The target is a DUF2290 domain-containing protein from Flavobacterium.

Target sequence: MNKTAKEYFKSVHGITKKLIAEGFAVSYNFPYQAHDSVSWSGNKDLVHVLKGQPYKDVYYKCLEEGQYNFKLLDHALIQIYYKFEGSSISCHRLAYMPHPEFENLQQNPEDYEDVHYGNTLFSEMSDKMIITTPMRFEYDIDSRKHVEFDHPKSHLTLGNYKNCRIAINKPISPNKFILFILRSFYFDKFNQHFKNEDFECKFIAQESISVNEKKHFHFSH

Starting binder sequence: QKLSDRYVERFANAIEILYQIAKQAKAYGYPPDSAFQVNLNGRSVPLPSITEDEFRELYDEIEESS

Modelled complex:
């Protein structure tokens, strides 16, 4: 049993329990640890089957097949998957999948065009209107999959747009991922139920970003 | 070319969404010290702290590449 995987399993399990206890999760599959991986119980590894499919079809397939760690109040799905080689993350796939009927800027950008310009209107109305978007934090240590700028080892994909990857300096912890989702899209409920300290962790990852990627627009943590 | 052409192609719509996320985070008090840092032009700015001017610099940098 991989010791690093066990620590990530404990963290994901603790996060899941907190979300259930505070009423954020309405449906859930507790985490499961295999020899060198952590995922939700009953993971069918549908990644390759769903590649290239429309977002609506991906969402409903994951929902119907129970392919998620938990489902939130607004029916958004959360997926948390890690794979390890020794003490290092070899791969992670972290997904926030809002319900397809909650259209957002990426899926219908023309419908949200006025939210972009100067955004005084959005700022004044932000606690009355929540903008959500699909998000994926993906990591793979395998240099054969790395294409500088086009496919960084650690990256964020916003929305359902193909090949739209923002480089990240290193892999993301489950705690950082969940904290970011909750504070970005569920801020009122988060502020009522949690403090940032509830999601602190000591996980350390090595930088994976290339020297050239680091010179340009990217995220760090 | 150029790295910037690829950024414009890949990030145009994502930048709009990122701006909305940043504004929400700012409006609702996401602590800067626990947030992702946005790295732009050799500077690092917490996502909730990115200003409209800094966001426009990102747009301008990306557009100048097209």
């Amino acid at each position: 049993m991989n010791k690093t995987a066990k620590e990530y399993f404990k963290s994901v399990h603790g996060i899941t329990k907190k979300l259930i206890a505070e009423g954020f999760a309405v449906s859930y599959n507790f985490p499961y640890q295999a020899h060198d991986s952590v995922s939700w119980s009953g993971n069918k590894d549908l990644v390759h089957v769903l590649k290239g499919q429309p977002y609506k079809d991906v969402y409903y397939k994951c929902l119907e097949e129970g392919q998620y760690n938990f489902k939130l109040l607004d029916h958004a799905l959360i997926q948390i998957y890690y794979k390890f080689e020794g003490s290092s993350i070899s791969c992670h796939r972290l997904a926030y999948m809002p319900h397809p009927e909650f259209e957002n800027l990426q899926q219908n950008p023309e419908d949200y065009e006025d939210v972009h310009y100067g955004n005084t209107l959005f700022s004044e109305m932000s606690d009355k209107m929540i903008i959500t978007t699909p998000m994926r934090f993906e990591y793979d240590i395998d240099s054969r999959k790395h294409v500088e700028f086009d496919h960084p080892k650690s990256h964020l994909t916003l929305g359902n747009y193909k090949n739209c990857r923002i480089a990240i300096n290193k892999p993301i912890s489950p705690n950082k991922f969940i904290l970011f989702i909750l504070r970005s899209f569920y801020f009122d409920k988060f502020n009522q139920h949690f403090k940032n300290e509830d999601f602190e962790c000591k996980f350390i990852a090595q930088e994976s970003i290339s020297v050239n990627e680091k010179k340009h627009f990217h995220f760090s943590h | 070319q150029k790295l910037s052409d690829r950024y414009v192609e890949r990030f145009a719509n994502a930048i709009e969404i990122l701006y909305q996320i940043a504004k929400q985070a700012k409006a609702y008090g996401y602590p800067p010290d626990s947030a992702f840092q946005v790295n732009l032009n050799g500077r690092s700015v917490p996502l909730p702290s990115i200003t409209e001017d800094e966001f426009r610099e990102l747009y301008d940098e990306i557009e100048e590449s097209s």

Nothing here was measured: all structures and effects on binding come from a predictive model.

What happens when the starting binder, our first template, receives I15S and F36L? The score is essentially unchanged. Binder position 15, in the first helix, lets go of target Phe217. In a binder loop, Leu36 keeps Phe36's contacts with target Phe137, Phe180, Phe219 and His221 but loses Ile172 and Lys176. New contacts from binder Tyr7 and Ala35 may compensate. The template stays.

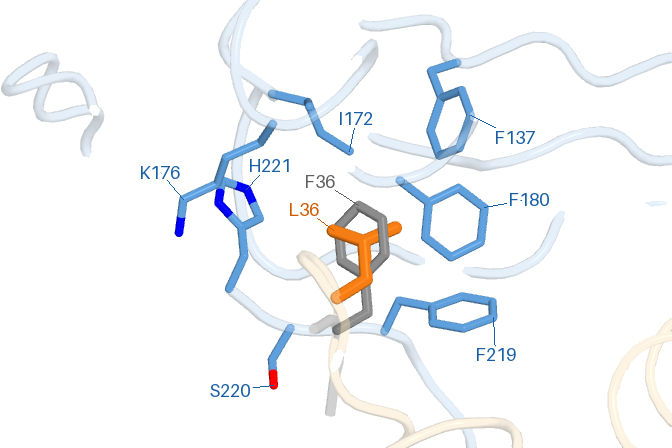
F36L, with the old side chain gray, the new one orange, and target residues including Phe180, Phe219 and His221 blue. In every panel, a dashed line is a polar contact in that particular model; the text counts only contacts that most of the models share.

How do Y19W, Y28H and L47N fare? This variant is inferior by the score. Binder position 19 makes no steady contact either way, His28 trades target Phe187 for Ile130, and polar Asn47 only grazes target Phe180, where leucine rested. Weaker hydrophobic contact is a plausible cause.

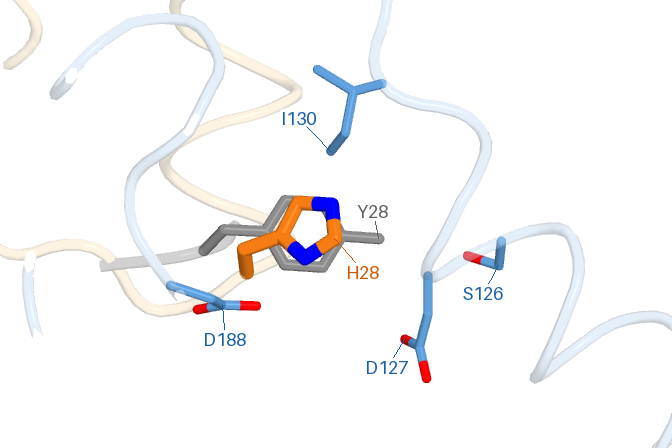
Y28H with target Asp127 and Ile130, the old binder overlaid on the new pose.

What about Y28M, L58F and Y59S? They are predicted to diminish binding. Binder Met28 and Phe58 keep their predecessors' partners, target Phe187 and Phe217, and position 59 has none. Contacts are reshuffled elsewhere, including a lost hydrogen bond from binder Asn39 to target His218, but no single cause stands out.

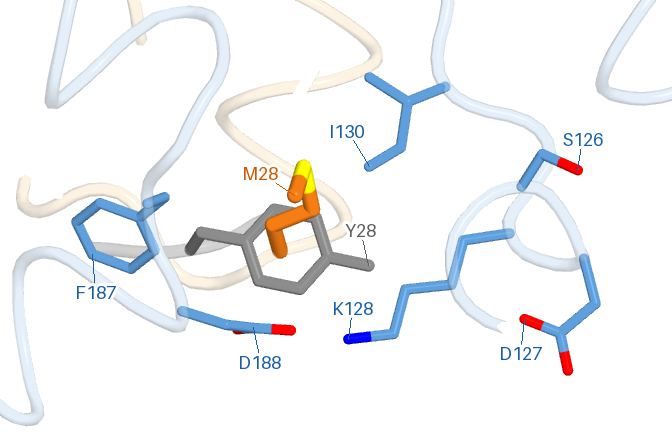
Y28M with target Ile130, Phe187 and Asp188.

What follows from R10V and A35G? The variant is far inferior by the score, and the model cannot place it reliably. Binder Arg10, in the first helix, had a salt bridge to target Asp150 and lay against Asn163. Valine lacks that charge and reach, though glycine may also loosen the binder loop at 35.

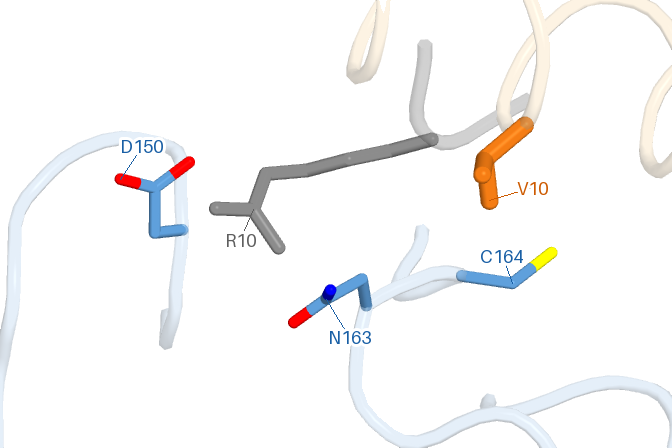
R10V with target Asp150, Asn163 and Cys164.

How does the binder respond to L3N and A27V? Predicted binding is sharply diminished. Near the binder's N-terminus, Leu3 leaned on target Phe149, whereas Asn3 merely brushes Asp150. Binder position 27 has no steady partner in either form, so the lost hydrophobic contact is the likelier explanation.

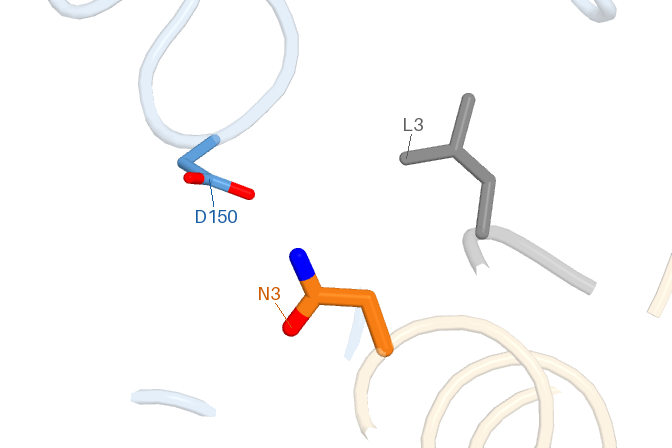
L3N with target Asp150, the old binder overlaid on the new pose.

What do K23Q, Q24L and Y28Q do to the first helix's contribution? By the score, the variant is inferior. Binder position 23 stays out of contact, and Gln28 still meets target Phe187. Binder Gln24, however, hydrogen-bonded to the backbone of target Ile131. Leucine's side chain cannot, which may account for the decline.

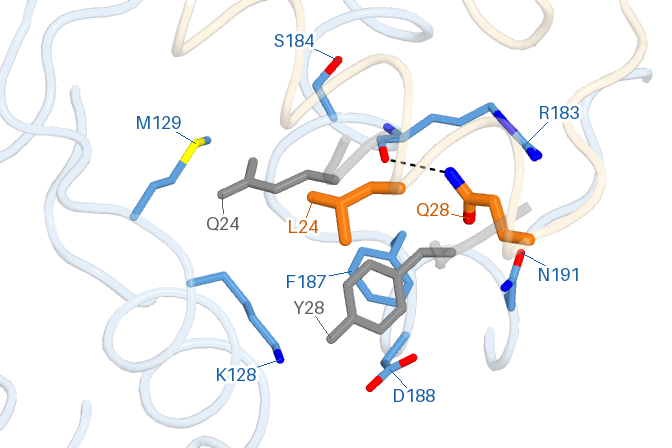
Y28Q and Q24L with target Ser184 and Phe187.

Where do F11H and S34R lead? They are predicted to boost binding, and this variant becomes the template. Binder Phe11 lay against target Ile166 and Phe217. In a shifted pose, His11 hydrogen-bonds to target Asp150 and the backbones of Phe149, Asn163 and Arg165. Binder Arg34 gives up serine's bonds to target Lys176 and Asn196. Histidine's polar network looks the likelier benefit, but neither swap is tested alone.

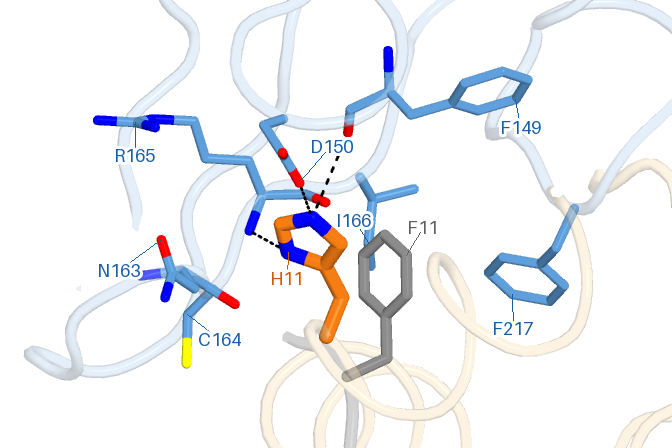
F11H with target Phe149, Asp150, Asn163 and Arg165.

What comes of Q24F and A35R? A far inferior score. Binder Phe24 touches target Met129 but forfeits glutamine's backbone bond to Ile131, while binder Arg35 settles against target Leu179. The pose shifts, and binder Tyr7 leaves target Phe217. Again a decline accompanies the loss of Gln24, suggesting that its amide matters.

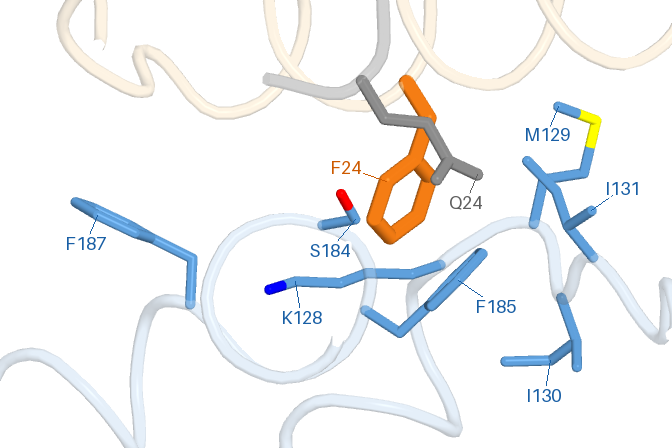
Q24F with target Met129, Ile131 and Phe187.

How about L40V and N41Q, in the binder's strand and the next loop? These swaps are predicted to diminish binding greatly. Val40 loses leucine's contact with target Phe217, and position 41 has no steady partner either way. Binder Tyr7 also leaves Phe217, and His11 loses its bond to target Phe149. The contacts do not tell us which swap is responsible.

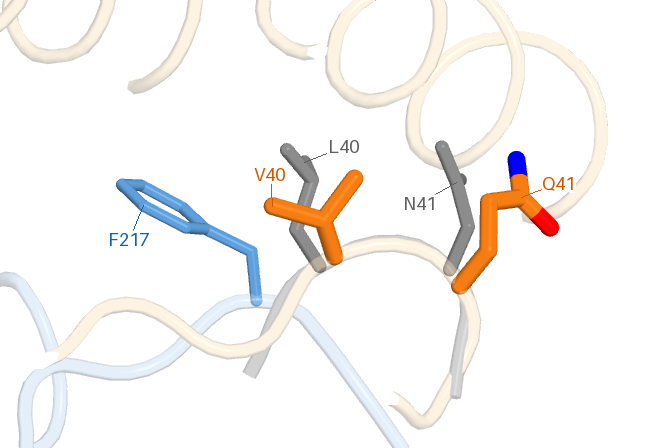
L40V and N41Q with target Phe217.

What if H11D, Y28Q and L40V come together? The variant is superior by the score and becomes the template. Binder Asp11 abandons histidine's network and lies against target Phe217, which Val40 also reaches here. Binder Gln28 just skims target Phe187, and binder Arg10 trades its salt bridge for a bond to the backbone of target Phe149. The gain is not readily explained, but Y28Q and L40V, both seen in inferior variants, evidently work in some settings.

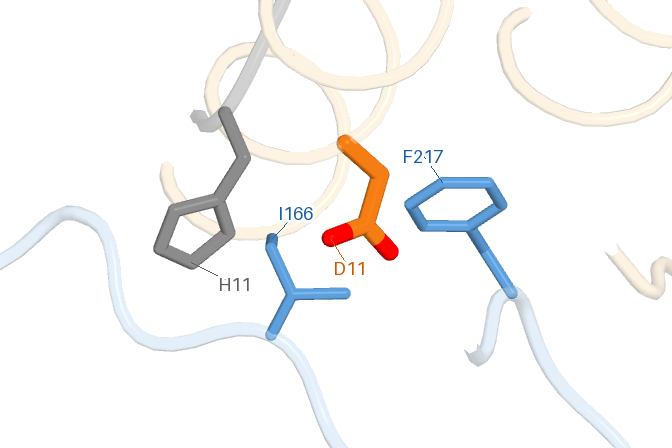
H11D with target Ile166 and Phe217, the old binder overlaid on the new pose.

What is the effect of I15L and P48F? Predicted binding gets a boost, and both swaps join the template. Binder Leu15 keeps isoleucine's contact with target Phe217. In a binder loop, Pro48 had no steady partner, whereas Phe48 reaches Phe180, Arg183 and Ser184 on a target helix. A broad ring covering this surface is the probable benefit, though the swaps are not separated.

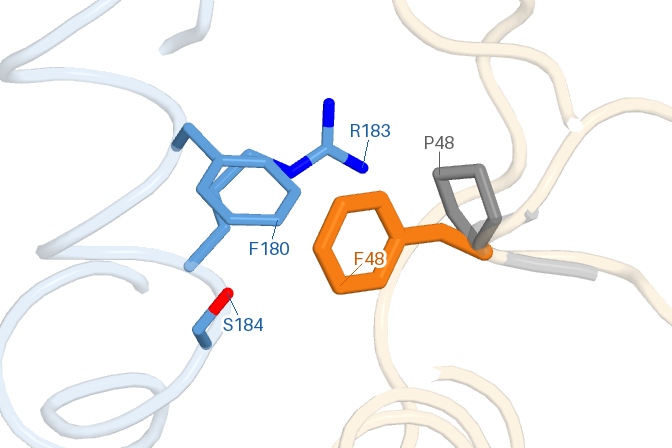
P48F with target Phe180, Arg183 and Ser184.

How do I17A and L18Y compare? They make the binder inferior by the score. Ala17 nearly loses isoleucine's contact with target Leu158. Tyr18 meets target Phe180 and Phe219, which leucine only brushed, and hydrogen-bonds to Ser184. Binder Arg10 meanwhile leaves target Cys164 and Arg165, so the local gain may be outweighed elsewhere.

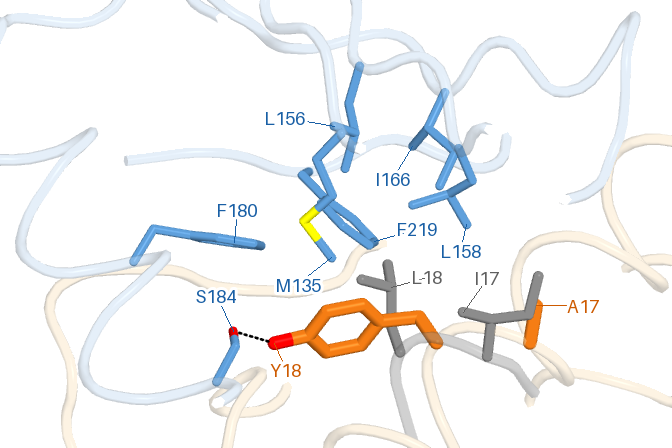
L18Y and I17A with target Leu158, Phe180, Ser184 and Phe219.

What happens with I21Q and V38Q? Predicted binding is severely diminished, and no trustworthy pose emerges. Binder Ile21 rested on target Ser184 and Phe185, and Val38, in the binder's strand, on target Phe217. Putting polar amides against these aromatic surfaces is probably costly, at either site or both.

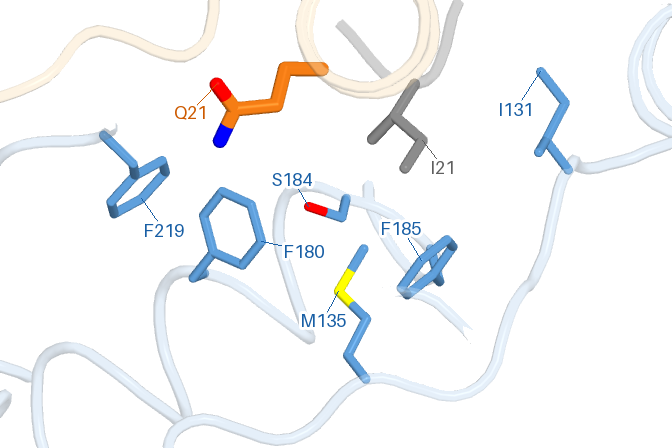
I21Q with target Ser184 and Phe185, the variant overlaid on the template's pose.

And with L18A and P31A? The score marks this variant as far inferior. Binder Leu18 lightly touched target Leu156, Ile166, Phe180, Phe217 and Phe219, while Ala18 holds none steadily. Binder position 31 grazes target Arg183 either way. Leucine may fill space, or proline may brace its loop, more than such faint contacts suggest.

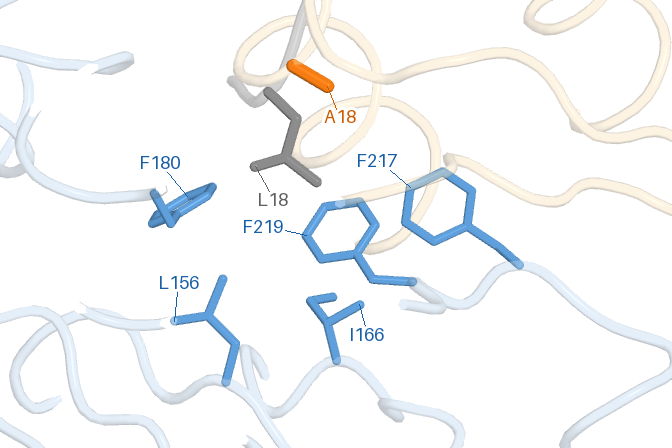
L18A with target Leu156, Ile166, Phe180, Phe217 and Phe219.

How do the larger side chains of D11E and L15F perform? They are predicted to diminish binding. Both binder residues still touch target Phe217, and Glu11 adds a hydrogen bond to His216. Binder Arg10 regains its salt bridge to target Asp150 but leaves Cys164 and Arg165. The extra bulk may nudge the helix out of place.

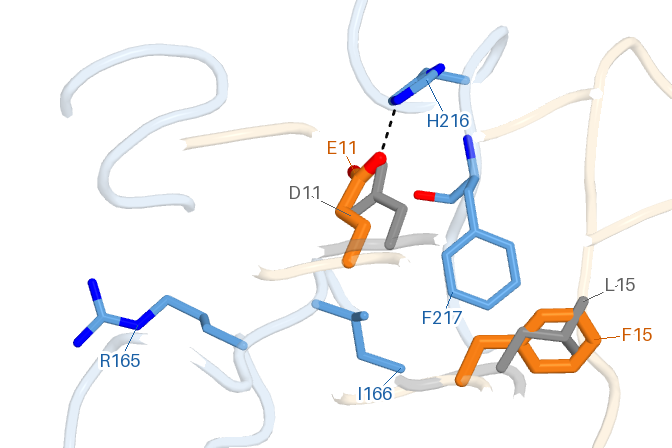
D11E and L15F with target Arg165, His216 and Phe217.

What do N13I, Y30A and N39H bring? The score holds level, and the template stays. Binder Ile13 finds target Tyr117, while Ala30 trades tyrosine's hold on target Arg183 for Phe187. Binder His39 keeps the backbone pairing with target His218 and a hydrogen bond to Ser220. Strand pairing runs through the main chain, which may explain the tolerance there.

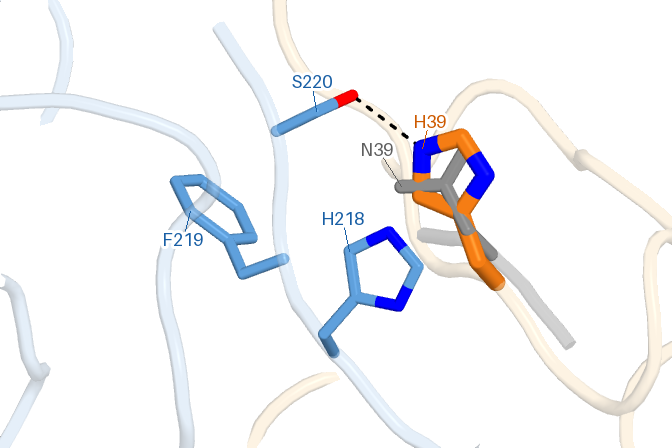
N39H with target His218, Phe219 and Ser220.

What of Q1H and F48Y? Predicted binding is about the same, and neither is kept. Binder His1 touches target Lys215, where glutamine made only glancing contacts nearby. Binder Tyr48 still covers target Phe180 and Arg183 and adds hydrogen bonds to Ser184, suggesting that the ring matters more than the hydroxyl.

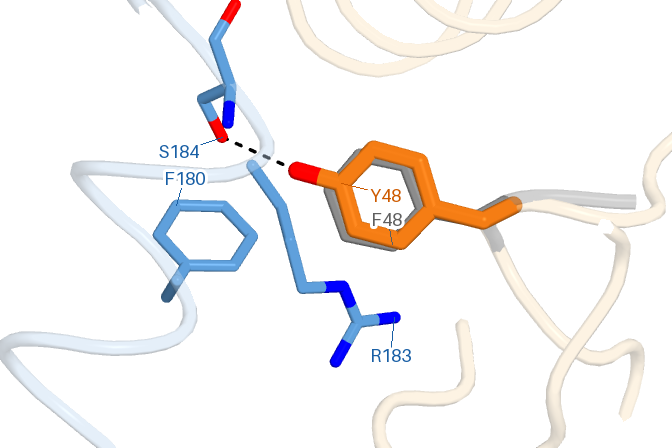
F48Y with target Phe180, Arg183 and Ser184.

How do Q1W and A25Y turn out? The variant is neither superior nor inferior by the score, so the template stands. Binder Trp1 meets target His216, and Tyr25 adds target Arg183 to alanine's contact with Phe187. Binder Tyr30 moves from Arg183 to target Asp188, so the new bulk may simply redistribute contacts.

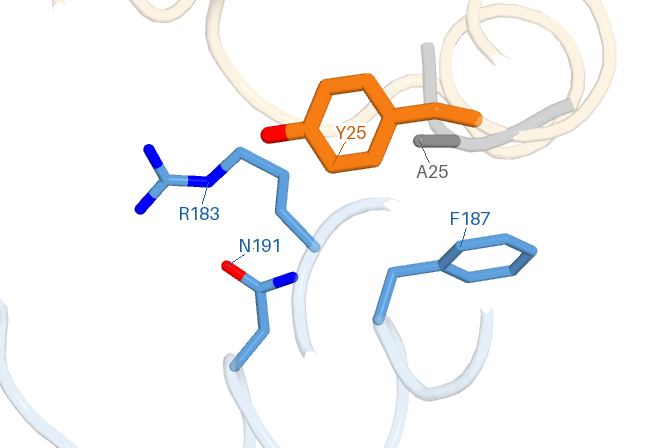
A25Y with target Arg183, Phe187 and Asn191.

The best design is far superior to the start by the score and has a confidently predicted interface. It carries F11D, I15L, Y28Q, S34R, L40V and P48F.

Final binder sequence: QKLSDRYVERDANALEILYQIAKQAKAQGYPPDRAFQVNVNGRSVPLFSITEDEFRELYDEIEESS

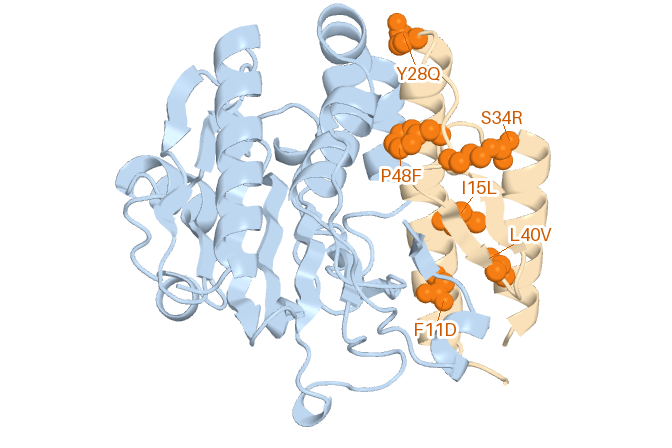
The final complex, with the target pale blue, the binder pale orange and the side chains changed from the start as orange spheres.

What, then, does this target want? The predictions favor hydrophobic side chains against its exposed aromatic rings: binder Leu3 on target Phe149, Ile21 on Phe185, and Leu15, Val38 and Val40 around Phe217. Target Phe180 suits binder Phe36 and Leu47, plus phenylalanine or tyrosine at 48. The favored polar anchors are binder Arg10, bonding to the backbones of target Phe149 and Arg165, and Gln24, bonding to that of Ile131. Binder Gln37 and Asn39 pair with the target strand at Ser220 and His218. Binder position 11 accepts histidine or aspartate in suitable settings, and position 1 appears permissive.

Because the swaps come in groups, the cautions are inferences. The predictions argue against polar residues at binder positions 3, 21, 38 and 47, hydrophobic replacements for Arg10 or Gln24, trimming Ile17 or Leu18 to alanine, and enlarging positions 11 and 15 together.